# Nanobody mutations at a winged helix-turn-helix domain

A serine in an exposed loop, just after a glycine, marked the centre of the binding site on the target, a winged helix-turn-helix domain-containing protein from Thermus scotoductus. Neighbouring strands and a pair of helical lysines completed the surface. The binder was a 120-residue nanobody (VHH), numbered sequentially rather than by an antibody scheme.

Target sequence: ARLRRGEVRPRRVEVGEVVLEVEARRVLKGSLPIGLTAKEYQVLELLVLNRGRVFSKDEILERIWGPGYEGESNLVEVYVKNLRKKLGEEVIETIRGLGYRVPG

Starting nanobody: QVQLQESGGGLVQAGGSLRLSCAASGRTSGIKAMAWFRQTPGKEREFVAAIYFRSGSTLYADSVKGRLTISRGNAKNTVSLQMNVLKPDDTAVYYCAAGVNYGGLPSTYWGQGTQVTVSS

Folding the sequences together gives this model.
Amino acid sequence: ARLRRGEVRPRRVEVGEVVLEVEARRVLKGSLPIGLTAKEYQVLELLVLNRGRVFSKDEILERIWGPGYEGESNLVEVYVKNLRKKLGEEVIETIRGLGYRVPG
Amino acid sequence: QVQLQESGGGLVQAGGSLRLSCAASGRTSGIKAMAWFRQTPGKEREFVAAIYFRSGSTLYADSVKGRLTISRGNAKNTVSLQMNVLKPDDTAVYYCAAGVNYGGLPSTYWGQGTQVTVSS
């Protein structure tokens, strides 16, 4: 999901106590640095930059791991669980039957 | 500026306990969270535990979950780390950190560290 044409890409996005510094690819919580793997960062960035939008598992897989990915069926769930461990349970909502969202 | 003072480190036998404390002073009104990190020689600092002041929530590294507990101390802007069932692998310099945000500008402040040594 891209920003609308003509909009400046945000340098910083705040969601609760979580801050994403996009150009630096750095994540803070409560102004403390939080280490994420590259894939964890990519999943978080997708959801944060499109906060409020629900992404299905398949959309996340396609966007982050590429079209035609045929790996483990629970991969997205694992990454969401890891992000919740590192950033708090409230950072990503599960929308039952539909997918995941960073609240907006 | 925020200054952080750790205390409570020392030498302890494996299986023992220690309680670390950290007090923040200076311009403390912007503190959003306080945390403990640790470092062994030749390695990067690793996250141990954090407490987030707005929500009251806590976060722990997997390696310490169930053995170490972070909590707010009795005095304002004080946190402690209760360390139980200590293992030699817990030997490290433990650093207090404060996450501070003034005017939307986040900063991390660090203490000088306190040594914890766990003997077998």
């Amino acid at each position: 999901a891209r920003l609308r044409r003509g909009e400046v890409r945000p340098r910083r996005v705040e969601v609760g106590e979580v801050v994403l510094e996009v150009e630096a690819r750095r994540v803070l919580k409560g102004s403390l640095p939080i280490g994420l793997t590259a894939k964890e960062y990519q999943v978080l960035e997708l959801l944060v930059l499109n906060r409020g939008r629900v992404f299905s598992k398949d959309e996340i897989l396609e966007r982050i791991w590429g079209p035609g990915y045929e790996g483990e069926s629970n991969l997205v769930e694992v990454y969401v669980k890891n992000l919740r461990k590192k950033l708090g349970e409230e950072v990503i909502e599960t929308i039952r039957g539909l997918g995941y969202r960073v609240p907006g | 500026q925020v200054q952080l003072q750790e205390s409570g480190g020392g030498l302890v036998q494996a299986g023992g306990s220690l309680r670390l404390s950290c007090a923040a002073s200076g311009r403390t009104s912007g503190i959003k969270a306080m945390a403990w990190f640790r470092q062994t020689p030749g390695k990067e600092r690793e996250f141990v535990a954090a407490i987030y002041f707005r929500s009251g929530s806590t976060l722990y590294a997997d390696s310490v979950k169930g053995r170490l507990t972070i909590s707010r101390g009795n005095a304002k802007n004080t946190v402690s780390l209760q360390m139980n069932v200590l293992k030699p692998d817990d030997t490290a310099v433990y650093y207090c950190a404060a996450g501070v945000n003034y005017g939307g500008l986040p900063s991390t402040y660090w203490g000088q560290g306190t040594q914890v040594t766990v003997s077998s």

All structures and effects on binding were computed, and none was tested by experiment. Each trial mutated the nanobody and was compared with the baseline, the best design up to that point.

## Trial 1: A98→E

A98, at the base of CDR3, made only faint contact with target L32. Replacing it with glutamate was predicted to destabilize the complex severely. No reliable binding arrangement emerged, possibly because a longer, charged side chain was hard to accommodate beside a hydrophobic leucine.

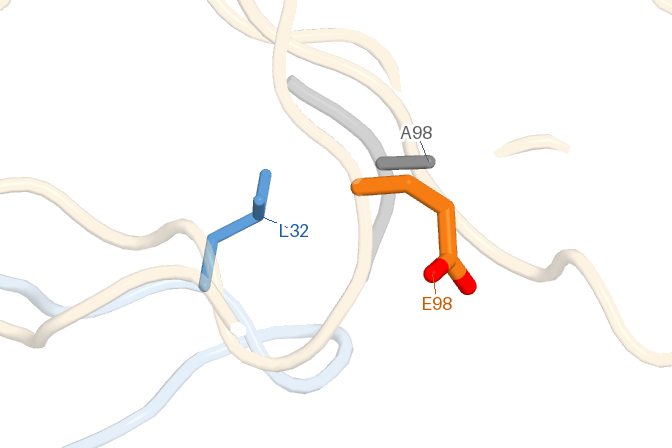
A98→E near target L32, overlaid on the baseline pose, with the old side chain in gray, the new one in orange and target residues in blue. Each close-up shows one of several predicted models, with close polar atoms joined by dashes; the text counts only contacts that most of the models share.

## Trial 2: Y52→N

The CDR2 tyrosine Y52 lay against target E17, K29 and G30. With asparagine in its place, a large predicted destabilization followed. The variant could not be placed on the target with confidence. A short amide probably could not replace the broad surface that the ring offered to the glycine and its neighbours.

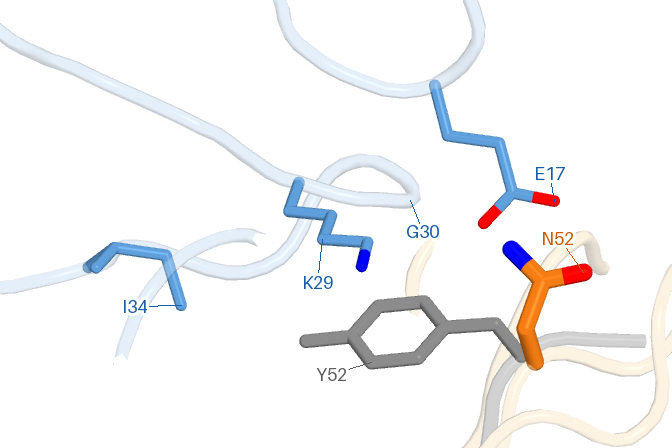
Y52→N overlaid on the baseline pose, with target E17, K29, G30 and I34.

## Trial 3: G99→K

G99 in CDR3 skimmed target G30, S31 and L32. Lysine here was predicted to destabilize the complex greatly, and the binding mode became uncertain. Glycine lets two backbones approach closely, so a long side chain may have had nowhere to go.

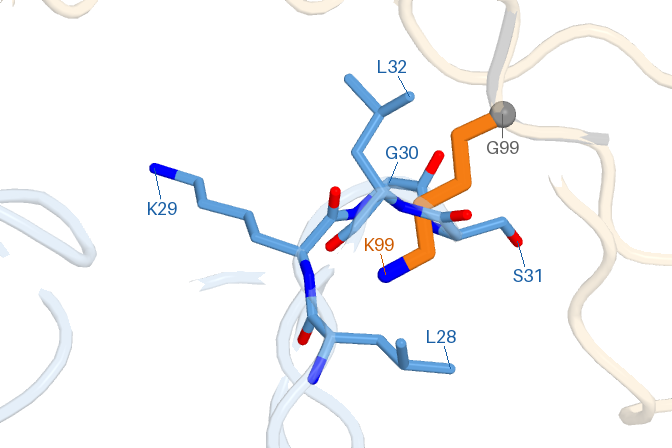
G99→K overlaid on the baseline pose, beside target L28, K29, G30, S31 and L32.

## Trial 4: A33→P + L59→I

A33 in CDR1 rested on target G30 and L32, while L59 in CDR2 rested on target K86. Together, the mutations were predicted to be strongly destabilizing. The model gave no dependable pose. Proline restricts the backbone and isoleucine moves a branch closer to it; either could have disturbed the fit, and the trial did not separate them.

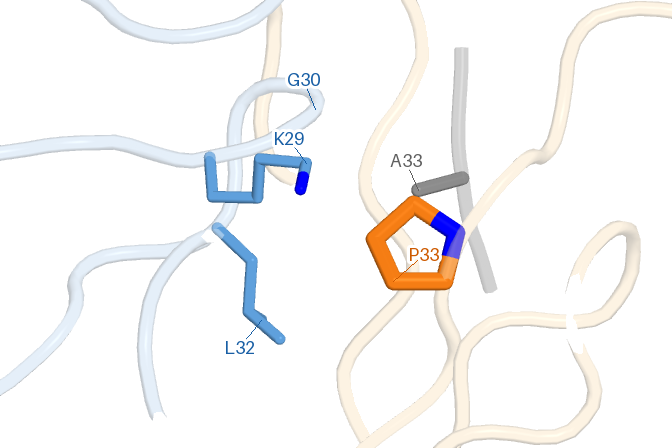
A33→P with target K29, G30 and L32.

## Trial 5: G99→S

Serine was next substituted for G99, which grazed the target loop from G30 to L32. The complex was predicted to be far less stable, and its geometry was left unresolved. Since a small side chain fared as poorly as lysine, the position probably needed either the space or the backbone freedom that glycine provides.

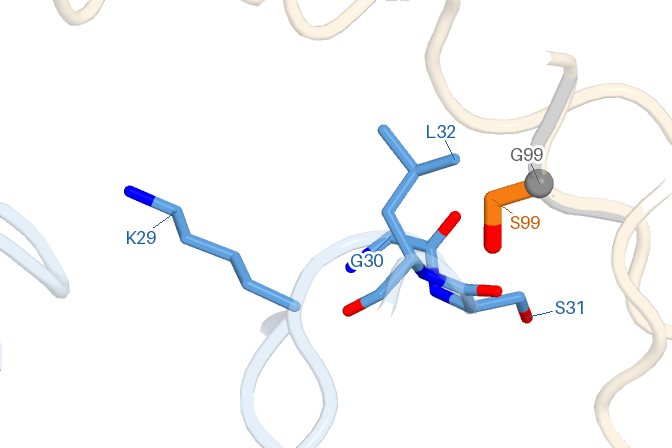
G99→S overlaid on the baseline pose, next to target K29, G30, S31 and L32.

## Trial 6: V100→I + S107→T

Both CDR3 residues met target S31, V100 through a backbone hydrogen bond and S107 only marginally. The pair of mutations was predicted to stabilize the complex and became the baseline.

I100 kept the hydrogen bond, T107 remained a marginal contact, and nanobody P106 gained packing against target R12. Each mutation added a carbon and left a side chain branched next to the backbone, which may have settled CDR3 against the target. Neither could be credited individually.

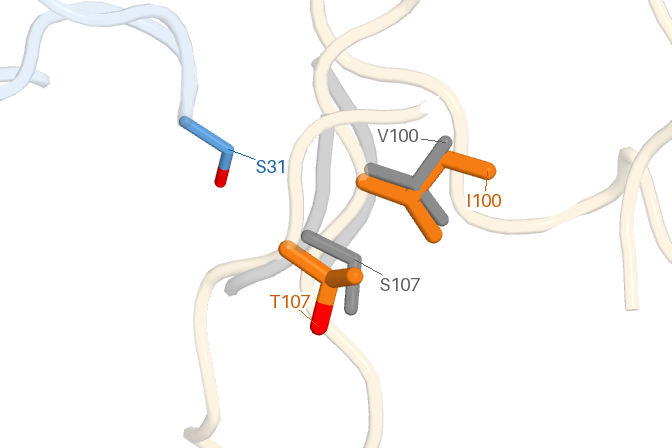
V100→I + S107→T around target S31.

## Trial 7: K32→A

K32 in CDR1 packed against target G30. Shortening it to alanine stabilized the complex in the prediction, and the mutation was carried forward.

A32 still met target G30, although nanobody T108 lost its packing on target P33. These contacts did not explain the gain. The part of the lysine nearest the backbone may have been sufficient, with the flexible, charged end adding only a cost.

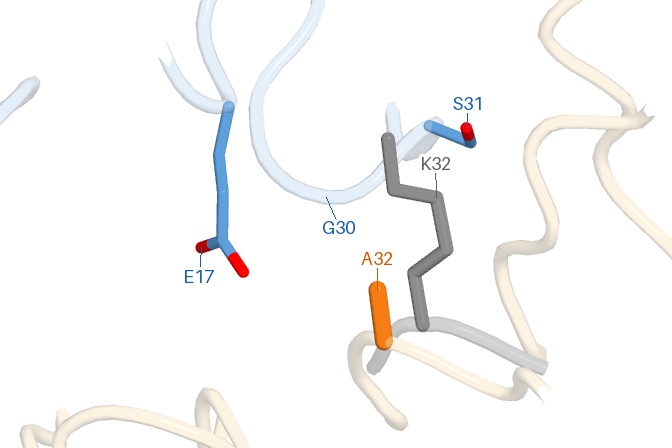
K32→A with target E17, G30 and S31.

## Trial 8: Y52→L

In the current baseline, Y52 covered target K29 and G30. Leucine was predicted to cause a major loss of complex stability.

L52 retained the packing on target K29 but no longer covered target G30, and nanobody framework residue F47 came against target I34. Taken with the asparagine result, this suggested that hydrophobicity alone was insufficient and that the tyrosine's reach and flat ring mattered.

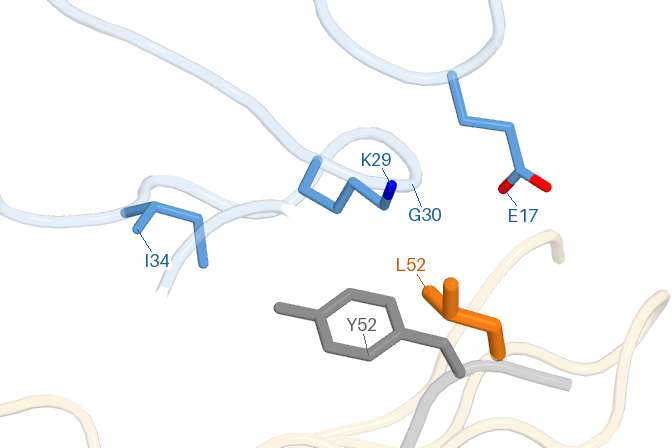
Y52→L among target E17, K29, G30 and I34.

## Trial 9: A33→G

The methyl group of A33 sat against target G30 and L32. Its removal was predicted to stabilize the complex, so G33 joined I100, T107 and A32 in the baseline.

G33 only brushed those target residues, but nanobody A35 now packed on target L32, and T108 recovered its contact with target P33. Giving up a small direct contact apparently allowed the target loop to seat better against the surrounding nanobody surface.

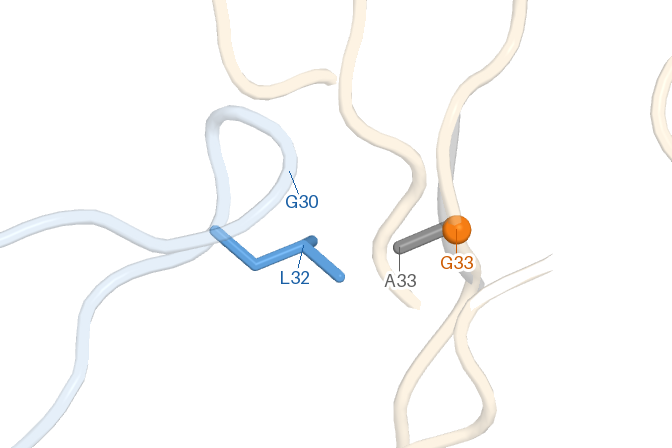
A33→G beside target G30 and L32.

## Trial 10: G104→Y

G104 in CDR3 was in light contact with target R12 and E14. The prediction for tyrosine was a pronounced destabilization.

Y104 formed a backbone hydrogen bond to target R12, and nanobody K65 was no longer close to the like charge of target K85. Both changes looked favourable, so the contacts did not account for the outcome. The loop may have relied on a backbone shape that glycine adopts easily.

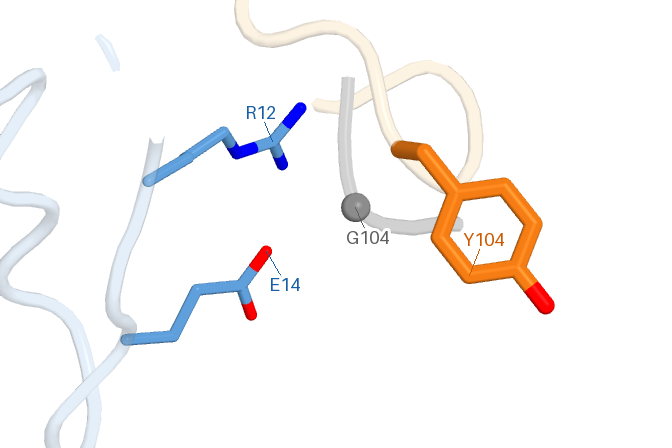
G104→Y with target R12 and E14.

## Trial 11: L59→D + P106→Q

L59 packed on target K85 and K86, and P106 in CDR3 lay against target R12, V19, L28 and S31. This combination was predicted to destabilize the complex sharply.

The nanobody adopted a different pose, in which D59 formed a salt bridge with target R63 and Q106 had no persistent target contact. Exchanging nonpolar side chains for polar ones probably removed packing that held the original arrangement, although the share due to each was unknown.

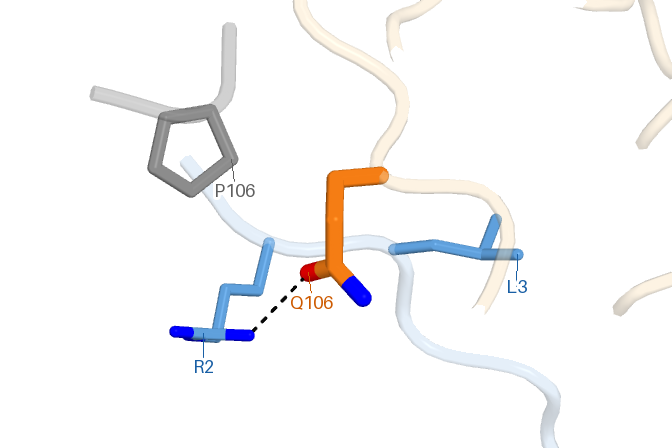
P106→Q, with the earlier nanobody overlaid on the variant's pose and target R2 and L3 drawn.

## Trial 12: L59→T + N101→G

L59 leaned on target K85 and K86, whereas N101 in CDR3 lay at the edge of contact with target E14, V19 and S31. A much less stable complex was predicted for the double mutant, which had no well-defined pose. Threonine may have offered too little surface to the lysines' hydrocarbon stems, or glycine may have loosened CDR3.

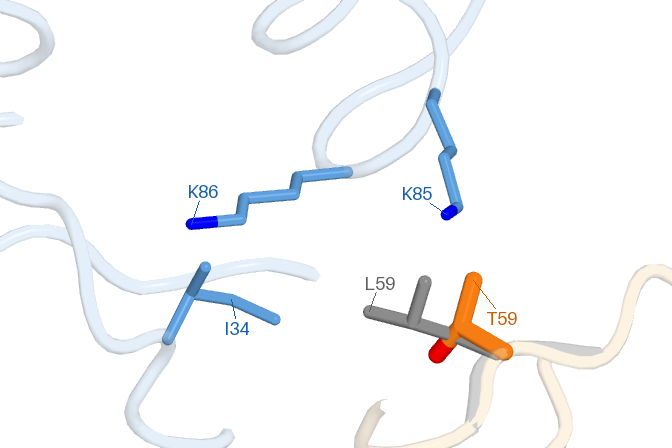
L59→T overlaid on the baseline pose, with target I34, K85 and K86.

## Trial 13: I100→F

I100 made a backbone hydrogen bond to target S31. Phenylalanine was predicted to destabilize the complex heavily, and no convincing docked arrangement was obtained. Valine and isoleucine had both supported the bond, so a bulky ring in place of a compact, branched side chain may have kept the chains from aligning.

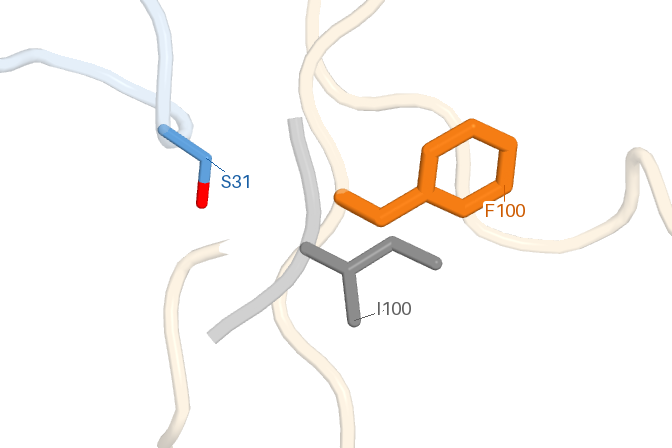
I100→F next to target S31.

## Trial 14: R54→Q + G104→S

R54 in CDR2 formed a salt bridge with target E17, and G104 lightly met target R12 and E14. When both were replaced, the predicted destabilization was large.

Q54 packed on target E17 without the charge pairing. S104 made a backbone hydrogen bond to target R12, and nanobody K65 again lost its proximity to target K85. The missing salt bridge was a plausible cause, but so was the missing glycine, given the earlier result with tyrosine.

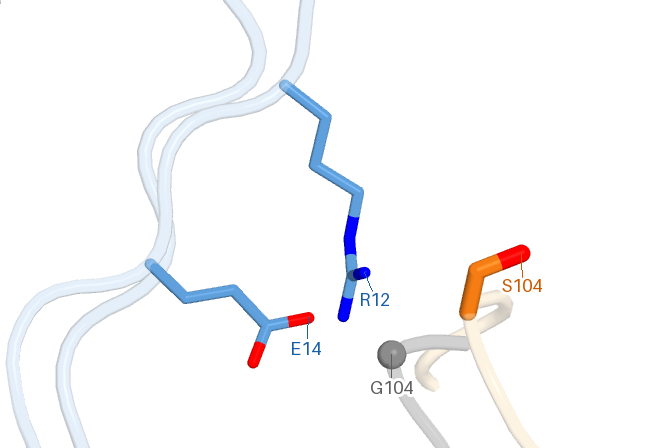
G104→S near target R12 and E14.

## Trial 15: G99→N

G99 still made glancing contact with target G30, S31 and L32. Asparagine was predicted to be highly destabilizing and left the nanobody without a trustworthy pose. Asparagine can often adopt backbone shapes typical of glycine, so this result leaned toward lack of room as the explanation for all the substitutions here.

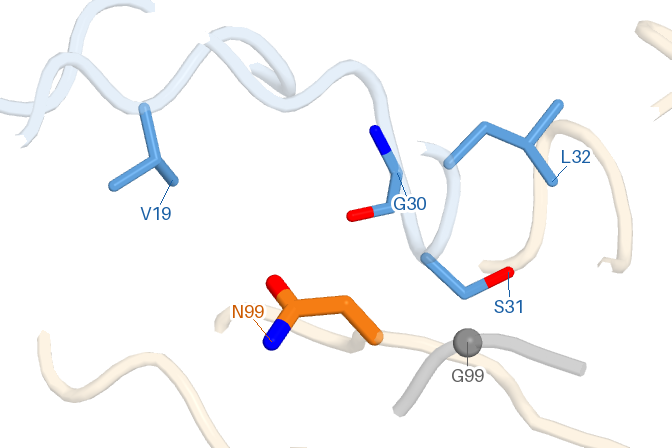
G99→N with target V19, G30, S31 and L32.

## Trial 16: G104→D

Aspartate was introduced at G104, which bordered target R12 and E14. Predicted complex stability fell steeply, and the model did not settle on a binding mode. A carboxylate could be attracted by the arginine but repelled by the glutamate. However, the poor results with uncharged residues pointed more toward a need for glycine itself.

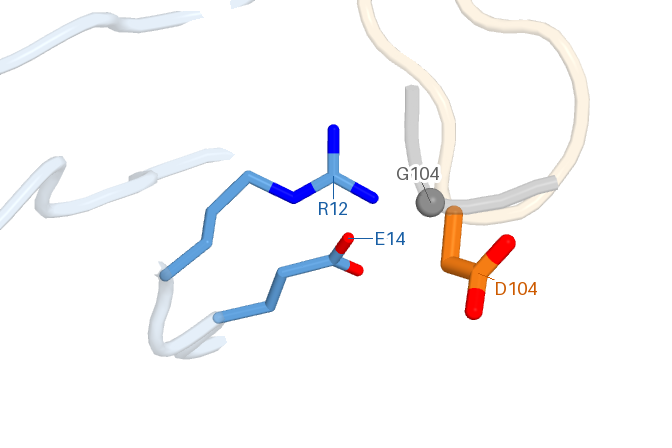
G104→D alongside target R12 and E14.

## Trial 17: T107→P

T107 in CDR3 had only a slight contact with target S31. Proline was predicted to destabilize the complex markedly, with no credible pose remaining. Unlike serine and threonine, it lacks a backbone NH and has restricted geometry, which may have distorted the segment carrying the neighbouring interface residues P106 and T108.

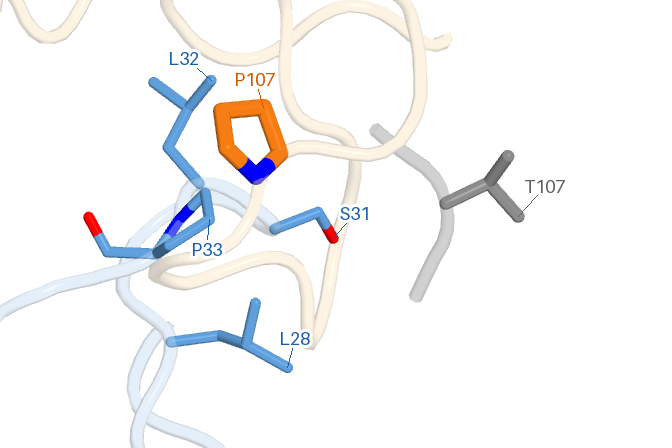
T107→P overlaid on the baseline pose, with target L28, S31, L32 and P33.

## The resulting design

The best design carried K32→A + A33→G + V100→I + S107→T. Together, these mutations were predicted to stabilize the complex greatly relative to the start, although the modelled interface was only moderately confident.

Final nanobody: QVQLQESGGGLVQAGGSLRLSCAASGRTSGIAGMAWFRQTPGKEREFVAAIYFRSGSTLYADSVKGRLTISRGNAKNTVSLQMNVLKPDDTAVYYCAAGINYGGLPTTYWGQGTQVTVSS

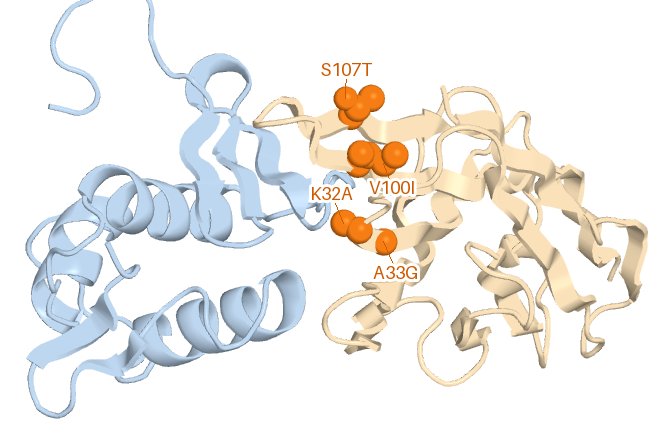
The whole final complex, with the target in pale blue, the nanobody in pale orange and the side chains that differ from the start as orange spheres.

## What the predictions favored at this site

The predictions favored a close fit around the target loop from K29 to P33. On the nanobody, this meant small residues at A32 and G33, glycine at position 99, and the aromatic Y52 over target K29 and G30. A compact, branched residue at position 100 supported the backbone hydrogen bond to target S31, whose own backbone also bonded to nanobody T108. Nanobody A35 met target L32, while T108 and the framework aromatics F37 and W110 packed on target P33.

Around this core, the favored design kept glycine at nanobody position 104, threonine at 107, and P106 against target R12, V19, L28 and S31. Nanobody R54 paired with target E17, D62 paired with target K85, and L59 packed on target K85 and K86. The case for R54, L59 and P106 was less certain because they were changed only alongside other residues. D62 was never varied, nor was nanobody K65, which remained near the like charge of target K85.

The changes to avoid, according to the predictions, were a side chain at nanobody position 99 or 104, glutamate at 98, a large ring at 100, proline at 107 and a smaller, nonaromatic residue at 52. Light contact with the target was a poor sign of spare room, and the favored mutations trimmed CDR1 while only slightly enlarging CDR3.